Designing a minibinder against a Verrucomicrobiota glycoside hydrolase

The target was a glycoside hydrolase from a Verrucomicrobiota bacterium, possibly a single domain of the enzyme.

Target sequence: MKKNITRETNQQSAAGDQLLTSPVRFEFESATAKAVGVAGTFNEWDPSVAGMHPDGEGRWVRELILPPGTYEYRFVVDGEWADDPRAIESTENPFGGRNAVLKVAAPTCDR

Starting minibinder: NEEFSERNDRKARRTLRRIRRFLEKHPKKSYSLLKQAKSALKFLPSNVSKKVKKEIKKLLRKVREAIREARQ

Co-folded model of the target and the binder:
Amino acid sequence: MKKNITRETNQQSAAGDQLLTSPVRFEFESATAKAVGVAGTFNEWDPSVAGMHPDGEGRWVRELILPPGTYEYRFVVDGEWADDPRAIESTENPFGGRNAVLKVAAPTCDR
Amino acid sequence: NEEFSERNDRKARRTLRRIRRFLEKHPKKSYSLLKQAKSALKFLPSNVSKKVKKEIKKLLRKVREAIREARQ
């Protein structure tokens, strides 16, 4: 059993309500891309509704709040589909690439 | 410099070939994969040959028909 006096209460308060939402973060590295989107089962494979934002270091990022479930996705980079090279789980698609598989767990309270 | 038309045309023809094969090989097609194919066709570049533009339209019609059938 851990025991702490309230020395770091300030930092705990700064973290606020982040635990109430579990956004999924998508990242793609490209220093040359002019537009990146993420498309998957969650947006009917339409990259125009989930554009990503440059992070200033050759990275593109997007956070989405997704209900618990299993999703598949790919990136679209300047109008060309691209795999997520960091995907741990993926499935072959018939279009010459792989769809990344993303599993969003339900929050657990008490069993 | 006209390389963008030839390169884009070659990429589009490759995409068309893959989607056509997908439609022919899989009589029972996943709704999700059909939507992915539709999106891949809709977002191909427009600086391609007239023949490829025609094939894109033709294949889009087939994919849309397959989507309607998968909804039943």
């Amino acid at each position: 059993m851990k025991k702490n006096i309230t020395r770091e209460t300030n930092q705990q308060s700064a973290a606020g309500d982040q635990l109430l939402t579990s956004p999924v973060r998508f990242e793609f590295e490209s220093a040359t891309a002019k537009a990146v989107g993420v498309a998957g089962t969650f947006n009917e494979w339409d990259p125009s509704v989930a554009g990503m934002h440059p992070d200033g270091e050759g990275r593109w990022v997007r956070e989405l709040i997704l209900p618990p479930g299993t999703y598949e996705y790919r990136f679209v980079v300047d109008g060309e589909w691209a795999d997520d090279p960091r995907a741990i789980e993926s499935t072959e698609n018939p279009f010459g690439g792989r769809n990344a598989v993303l599993k969003v767990a339900a929050p657990t309270c008490d069993r | 410099n006209e390389e963008f038309s030839e390169r884009n045309d070659r990429k589009a023809r490759r995409t068309l070939r893959r989607i056509r094969r997908f439609l022919e090989k899989h009589p029972k097609k996943s709704y999700s994969l059909l939507k992915q194919a539709k999106s891949a066709l809709k977002f191909l570049p427009s600086n391609v040959s007239k023949k490829v533009k025609k094939e894109i339209k033709k294949l889009l019609r087939k994919v849309r028909e397959a989507i309607r059938e998968a909804r039943q």

Every structure and binding outcome here was computed, and none was measured.

The first step made two mutations in the binder's second helix, K35->R and Q36->L. Predicted affinity was essentially unaltered. R35 kept the lysine's salt bridge to target E44 and also packed against that residue. Q36 had lain against target W45 and F95 and hydrogen bonded to N99; leucine could not make that bond, but added packing with N93 and P94. Elsewhere, binder T15, S39 and F43 gained contacts, while S32 and F22 lost some. The gains and losses may have cancelled, and the starting design remained the running best.

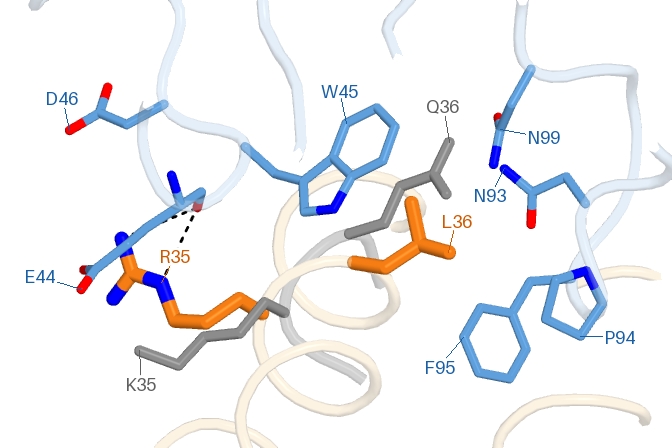
Binder mutations Q36->L and K35->R near target E44, W45, F95 and N99, with old side chains gray, new ones orange and target residues blue. Only one of the repeated predictions is pictured each time, with dashes for its possible hydrogen bonds; the text counts only contacts that most of the models share.

The second step combined Q36->V with A37->W. Against the running best, the pair likely lost on binding by a wide margin. No reliable complex was predicted, so there were no new contacts to inspect. A37 had sat directly against target F95, where tryptophan may have been too large, and valine both removed the bond to N99 and suits a helix poorly. Either could have been responsible, and both were dropped.

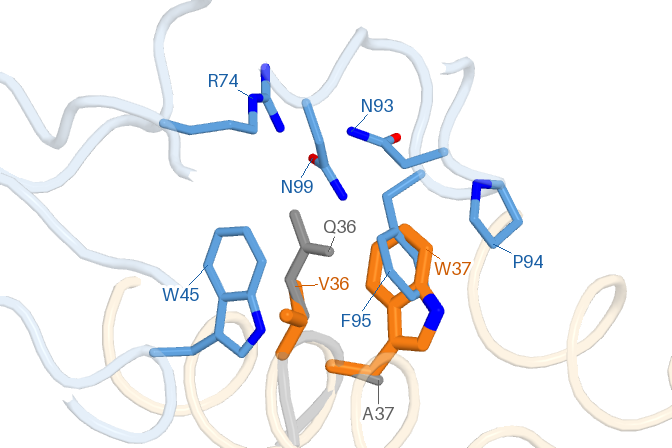
Q36->V and A37->W, overlaid on the earlier pose, near target W45, P94, F95 and N99.

The third step was S39->A, also in the second helix. With it in place, the binder roughly matched the running best in predicted binding. Serine had hydrogen bonded to the backbone of target W45 and packed against W45 and W81. Alanine kept only the W45 packing, and binder S32 lost its backbone bond to W45. The serine hydroxyl therefore seemed dispensable, perhaps because alanine's preference for helices compensated. The mutation was not kept.

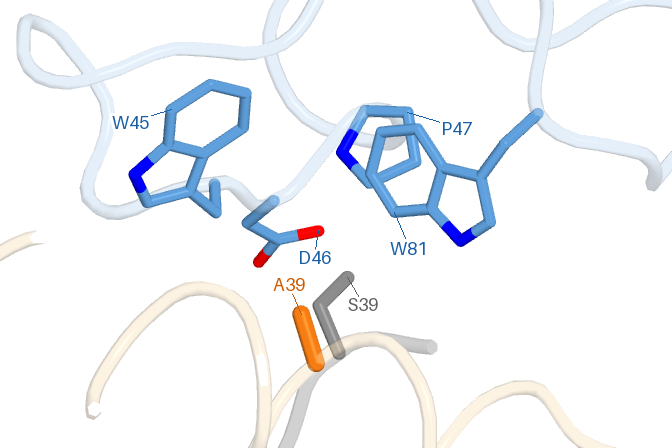
S39->A beside target W45 and W81.

The fourth step paired S32->E with F43->P. In the calculation, these appeared to compromise binding severely, and no dependable pose emerged. S32 had hydrogen bonded to target W45, and F43 had rested on P47. Glutamate brought bulk and negative charge close to target E44, while proline, lacking a backbone NH, could have distorted the second helix. Their effects could not be separated, and neither was retained.

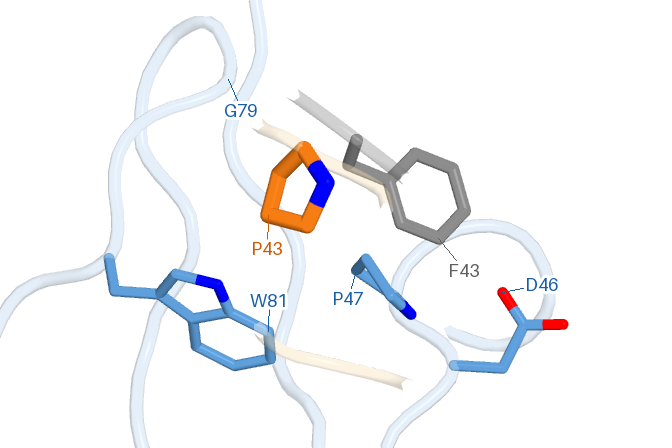
F43->P, superposed on the earlier pose, near target P47 and W81.

The fifth step introduced L33->R and A40->G in the second helix. Carrying both, the modelled complex appeared more stable than the running best. L33 had simply packed against target P94. Arginine preserved that packing, and its charged tip formed a salt bridge with E72 and a hydrogen bond to the backbone of E92. Glycine only grazed W81 and F95, where alanine had packed on W81, and binder F22 lost touch with F95. The new polar contacts offered a plausible explanation, although neither mutation was tested alone. This design became the running best.

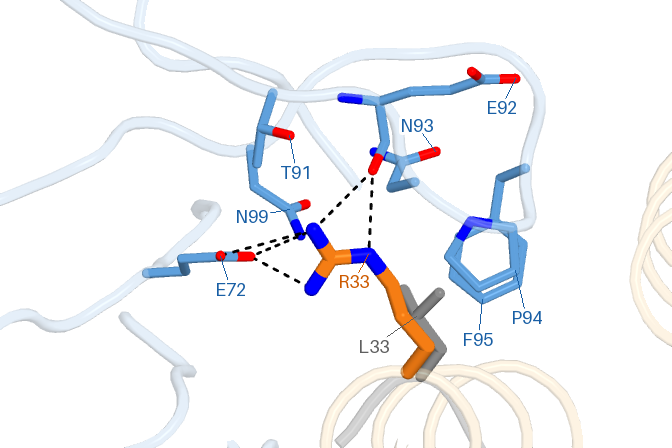
L33->R among target E72, E92 and P94.

The sixth step moved to the first helix with T15->W and F22->M. According to the model, the pair likely diminished binding. T15 had touched target F95, and tryptophan reached W81 as well; methionine kept the phenylalanine's contact with P94 and added F95. The extra contacts did not explain the decline. Tryptophan may have fitted awkwardly, or position 22 may have needed its ring. Both were discarded.

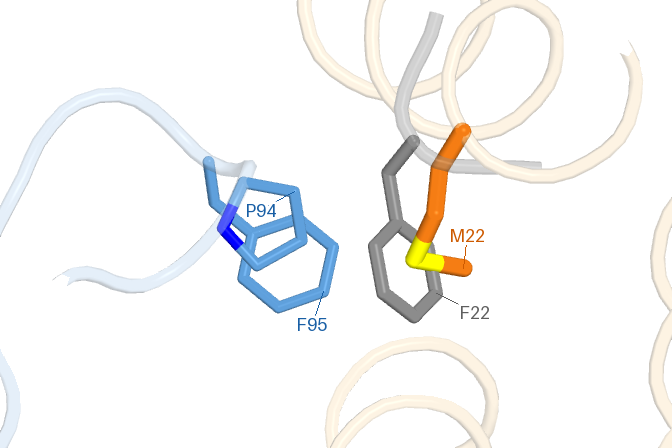
F22->M beside target P94 and F95.

The seventh step was Y31->F, early in the second helix. Predicted affinity was reduced. Tyrosine had only brushed target E44, and phenylalanine, which lacks its hydroxyl, made no lasting contact with the target. So faint a contact did not readily account for the loss, and Y31 stayed.

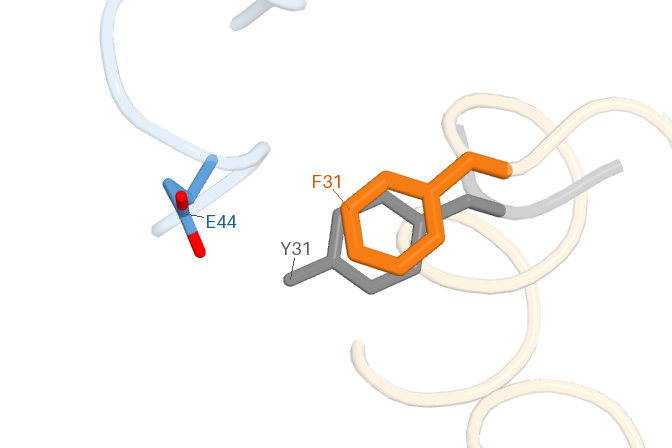
Y31->F near target E44.

The eighth step combined Y31->H with S39->A. Against the running best, this likely tied on binding. Histidine also lost the light touch on target E44. A39 again kept only its packing on W45, binder S32 again lost its backbone bond there, and R33 gained a hydrogen bond to target T91. Set beside the phenylalanine result, this hinted that position 31 preferred a polar group, though the second mutation clouded the comparison. The running best was unchanged.

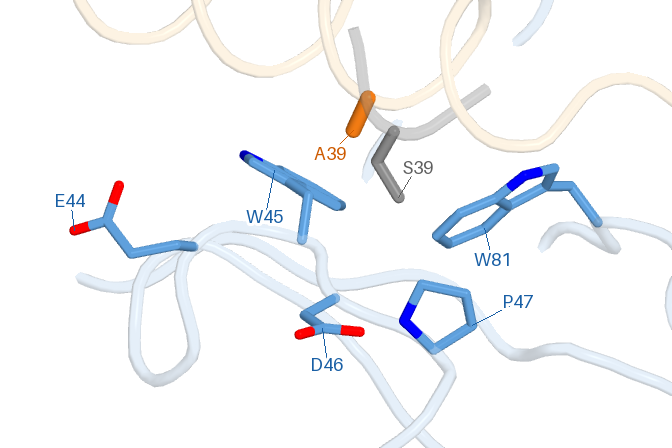
S39->A near target E44, W45 and W81.

The ninth step made F22->Y and R33->A. With these in place, the binder was predicted to perform about as well as the running best. Y22 kept the contact with target P94 and extended to N93. A33 gave up the bonds to E72 and E92 and scarcely reached P94, and binder S32 lost its backbone bond to W45. Either tyrosine made up for the arginine, or the salt bridge mattered less than it looked. Neither mutation was carried forward from this step.

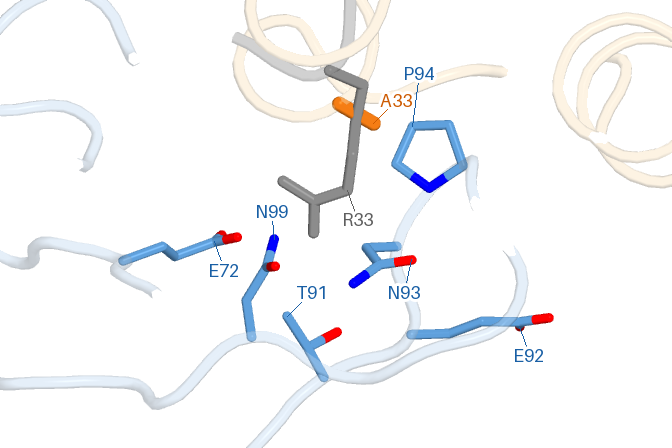
R33->A near target E72, E92 and P94.

The tenth step tested Q36->F alone. In the calculation, it appeared to compromise binding drastically, leaving no trustworthy pose. Glutamine had fitted among target W45, P94 and F95 while bonding to N99. Because leucine had been tolerated in the first step, losing that bond was probably not the whole cause. More likely, a broad, rigid ring did not fit this confined site. Q36 was retained.

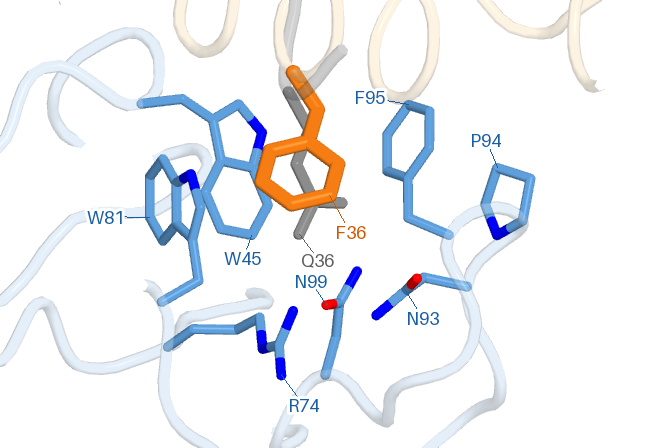
Q36->F among target W45, P94, F95 and N99.

The eleventh step was F22->D. Carrying it, the predicted complex appeared less stable than the running best. Aspartate still touched target P94, as phenylalanine had. Aromatic rings stack well against proline, however, and a short, charged side chain probably covered that nonpolar surface poorly. The mutation was rejected.

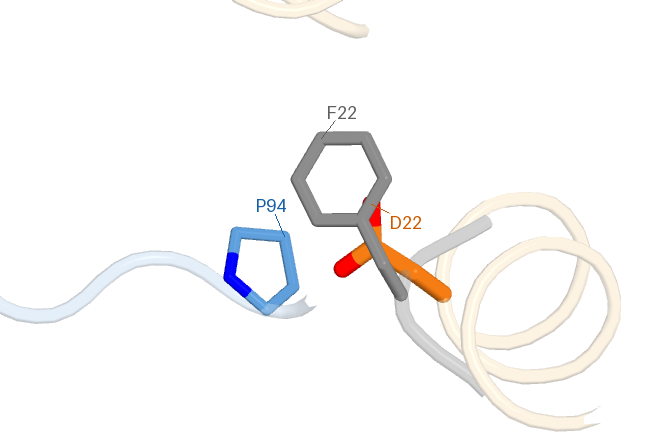
F22->D beside target P94.

The twelfth step paired I19->E with K25->T, both in the first helix. From what the model indicated, they likely diminished binding greatly, and the binder could not be placed with confidence. I19 had packed against target F95, whereas K25 had no persistent target contact. Putting a charge against the phenyl ring was the likelier cause, though it was not isolated. Both were dropped.

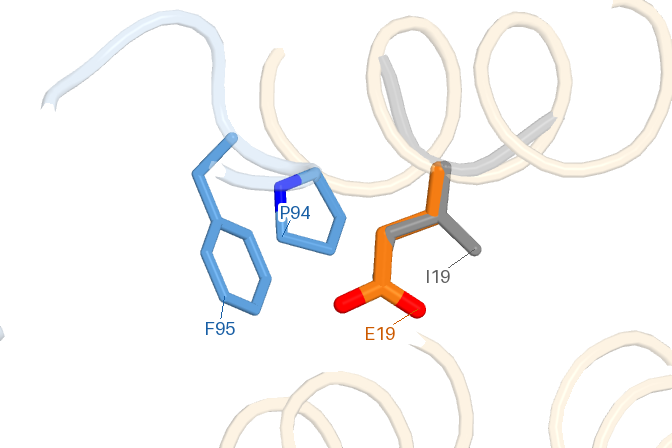
I19->E, overlaid on the earlier pose, near target P94 and F95.

The thirteenth step was G40->N. Predicted affinity improved. Glycine had hardly met target W81 and F95, while asparagine packed against W81. Binder F22 also regained contact with F95, although R18 lost a hydrogen bond to that residue's backbone. A modest side chain probably filled space beside the tryptophan, and replacing flexible glycine may have steadied the helix. This became the running best.

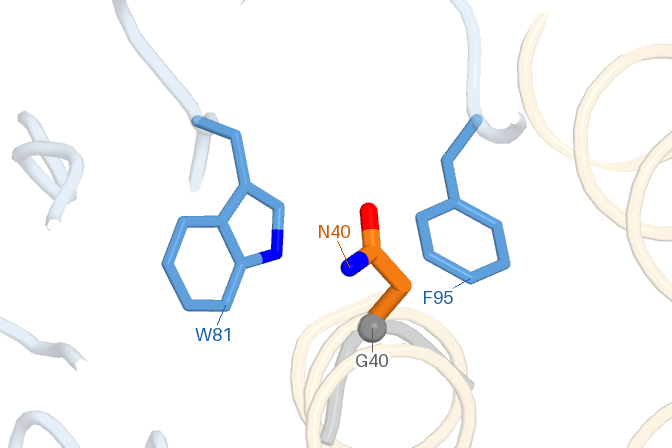
G40->N beside target W81 and F95.

The fourteenth step was T15->M. Against the running best, it likely won on binding. Threonine by then had no consistent target contact, whereas methionine reached F95, joining binder I19 and F22 around that ring. A long, flexible, nonpolar side chain could plausibly settle there more easily than the tryptophan tried earlier alongside F22->M. M15 joined the running best.

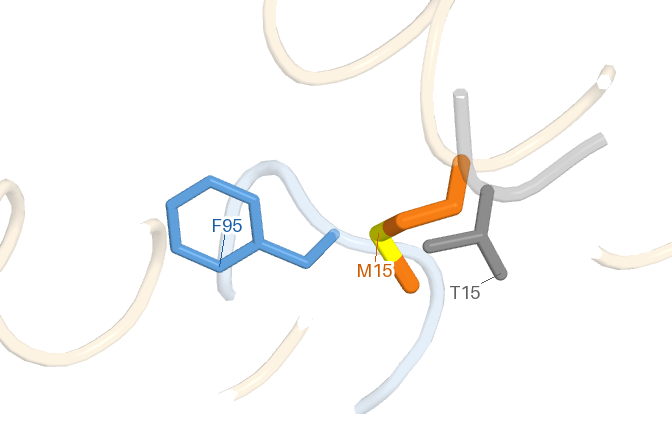
T15->M beside target F95.

The fifteenth step combined F22->Y with F43->L. With both in place, the binder was predicted to outperform the running best. Y22 kept the contacts with target P94 and F95. At position 43, packing shifted from target P47 to V76 and W81, a nonpolar patch suited to leucine, and binder Q36 gained contact with N93. Leucine made the more visible change, but the credit could not be divided. Both were carried forward.

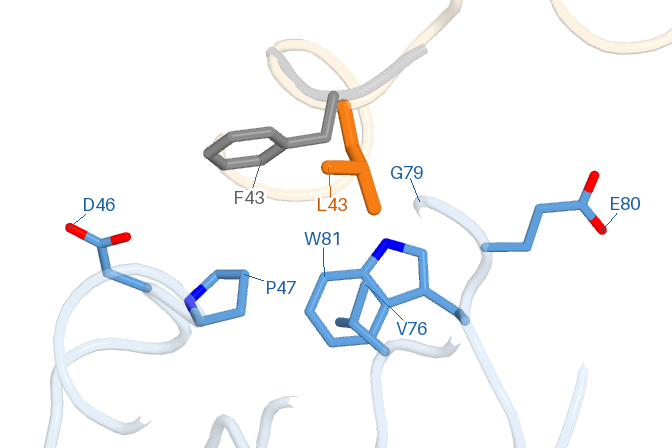
F43->L among target P47, V76 and W81.

The sixteenth step was V48->I, in a binder loop. In the calculation, it appeared to be neutral for binding. Neither residue made a sustained contact with the target, so the extra carbon presumably had little to act on. V48 stayed.

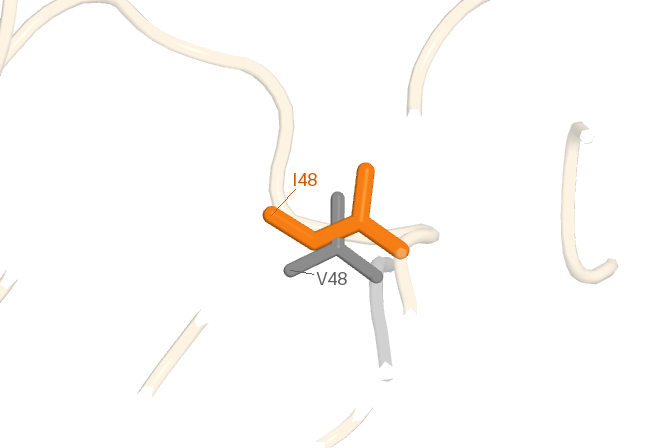
V48->I, with no target residue close enough to be drawn.

The best design overall came from the fifteenth step and carried T15->M, F22->Y, L33->R, A40->N (by way of glycine) and F43->L. Its modelled interface was confident, and its predicted binding was far better than that of the starting design.

Final minibinder: NEEFSERNDRKARRMLRRIRRYLEKHPKKSYSRLKQAKSNLKLLPSNVSKKVKKEIKKLLRKVREAIREARQ

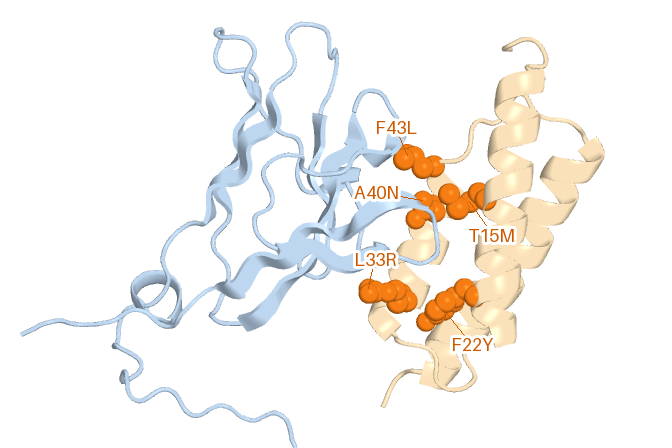
The final complex, with the target pale blue, the binder pale orange and side chains that differ from the start as orange spheres.

The predictions favored a binder that surrounded target P94 and F95, using nonpolar M15 and I19, an aromatic ring at 22, small A37 and the side chain of R18. Target W45 and W81 anchored the second helix, with S32 and S39 bonding to W45, N40 packing and hydrogen bonding on W81, and L43 covering V76 and W81. Between these patches, position 36 suited glutamine, which bonded to target N99, and appeared to tolerate leucine. Binder K11, R33 and K35 paired with target E80, E72 and E44, though R33 and the S39 hydroxyl were not clearly essential.

The predictions argued against phenylalanine at binder position 31 or 36, and against aspartate at 22. Less certainly, since these came in pairs, they disfavored tryptophan at 15 or 37, methionine at 22, glutamate at 19 or 32, valine at 36 and proline at 43.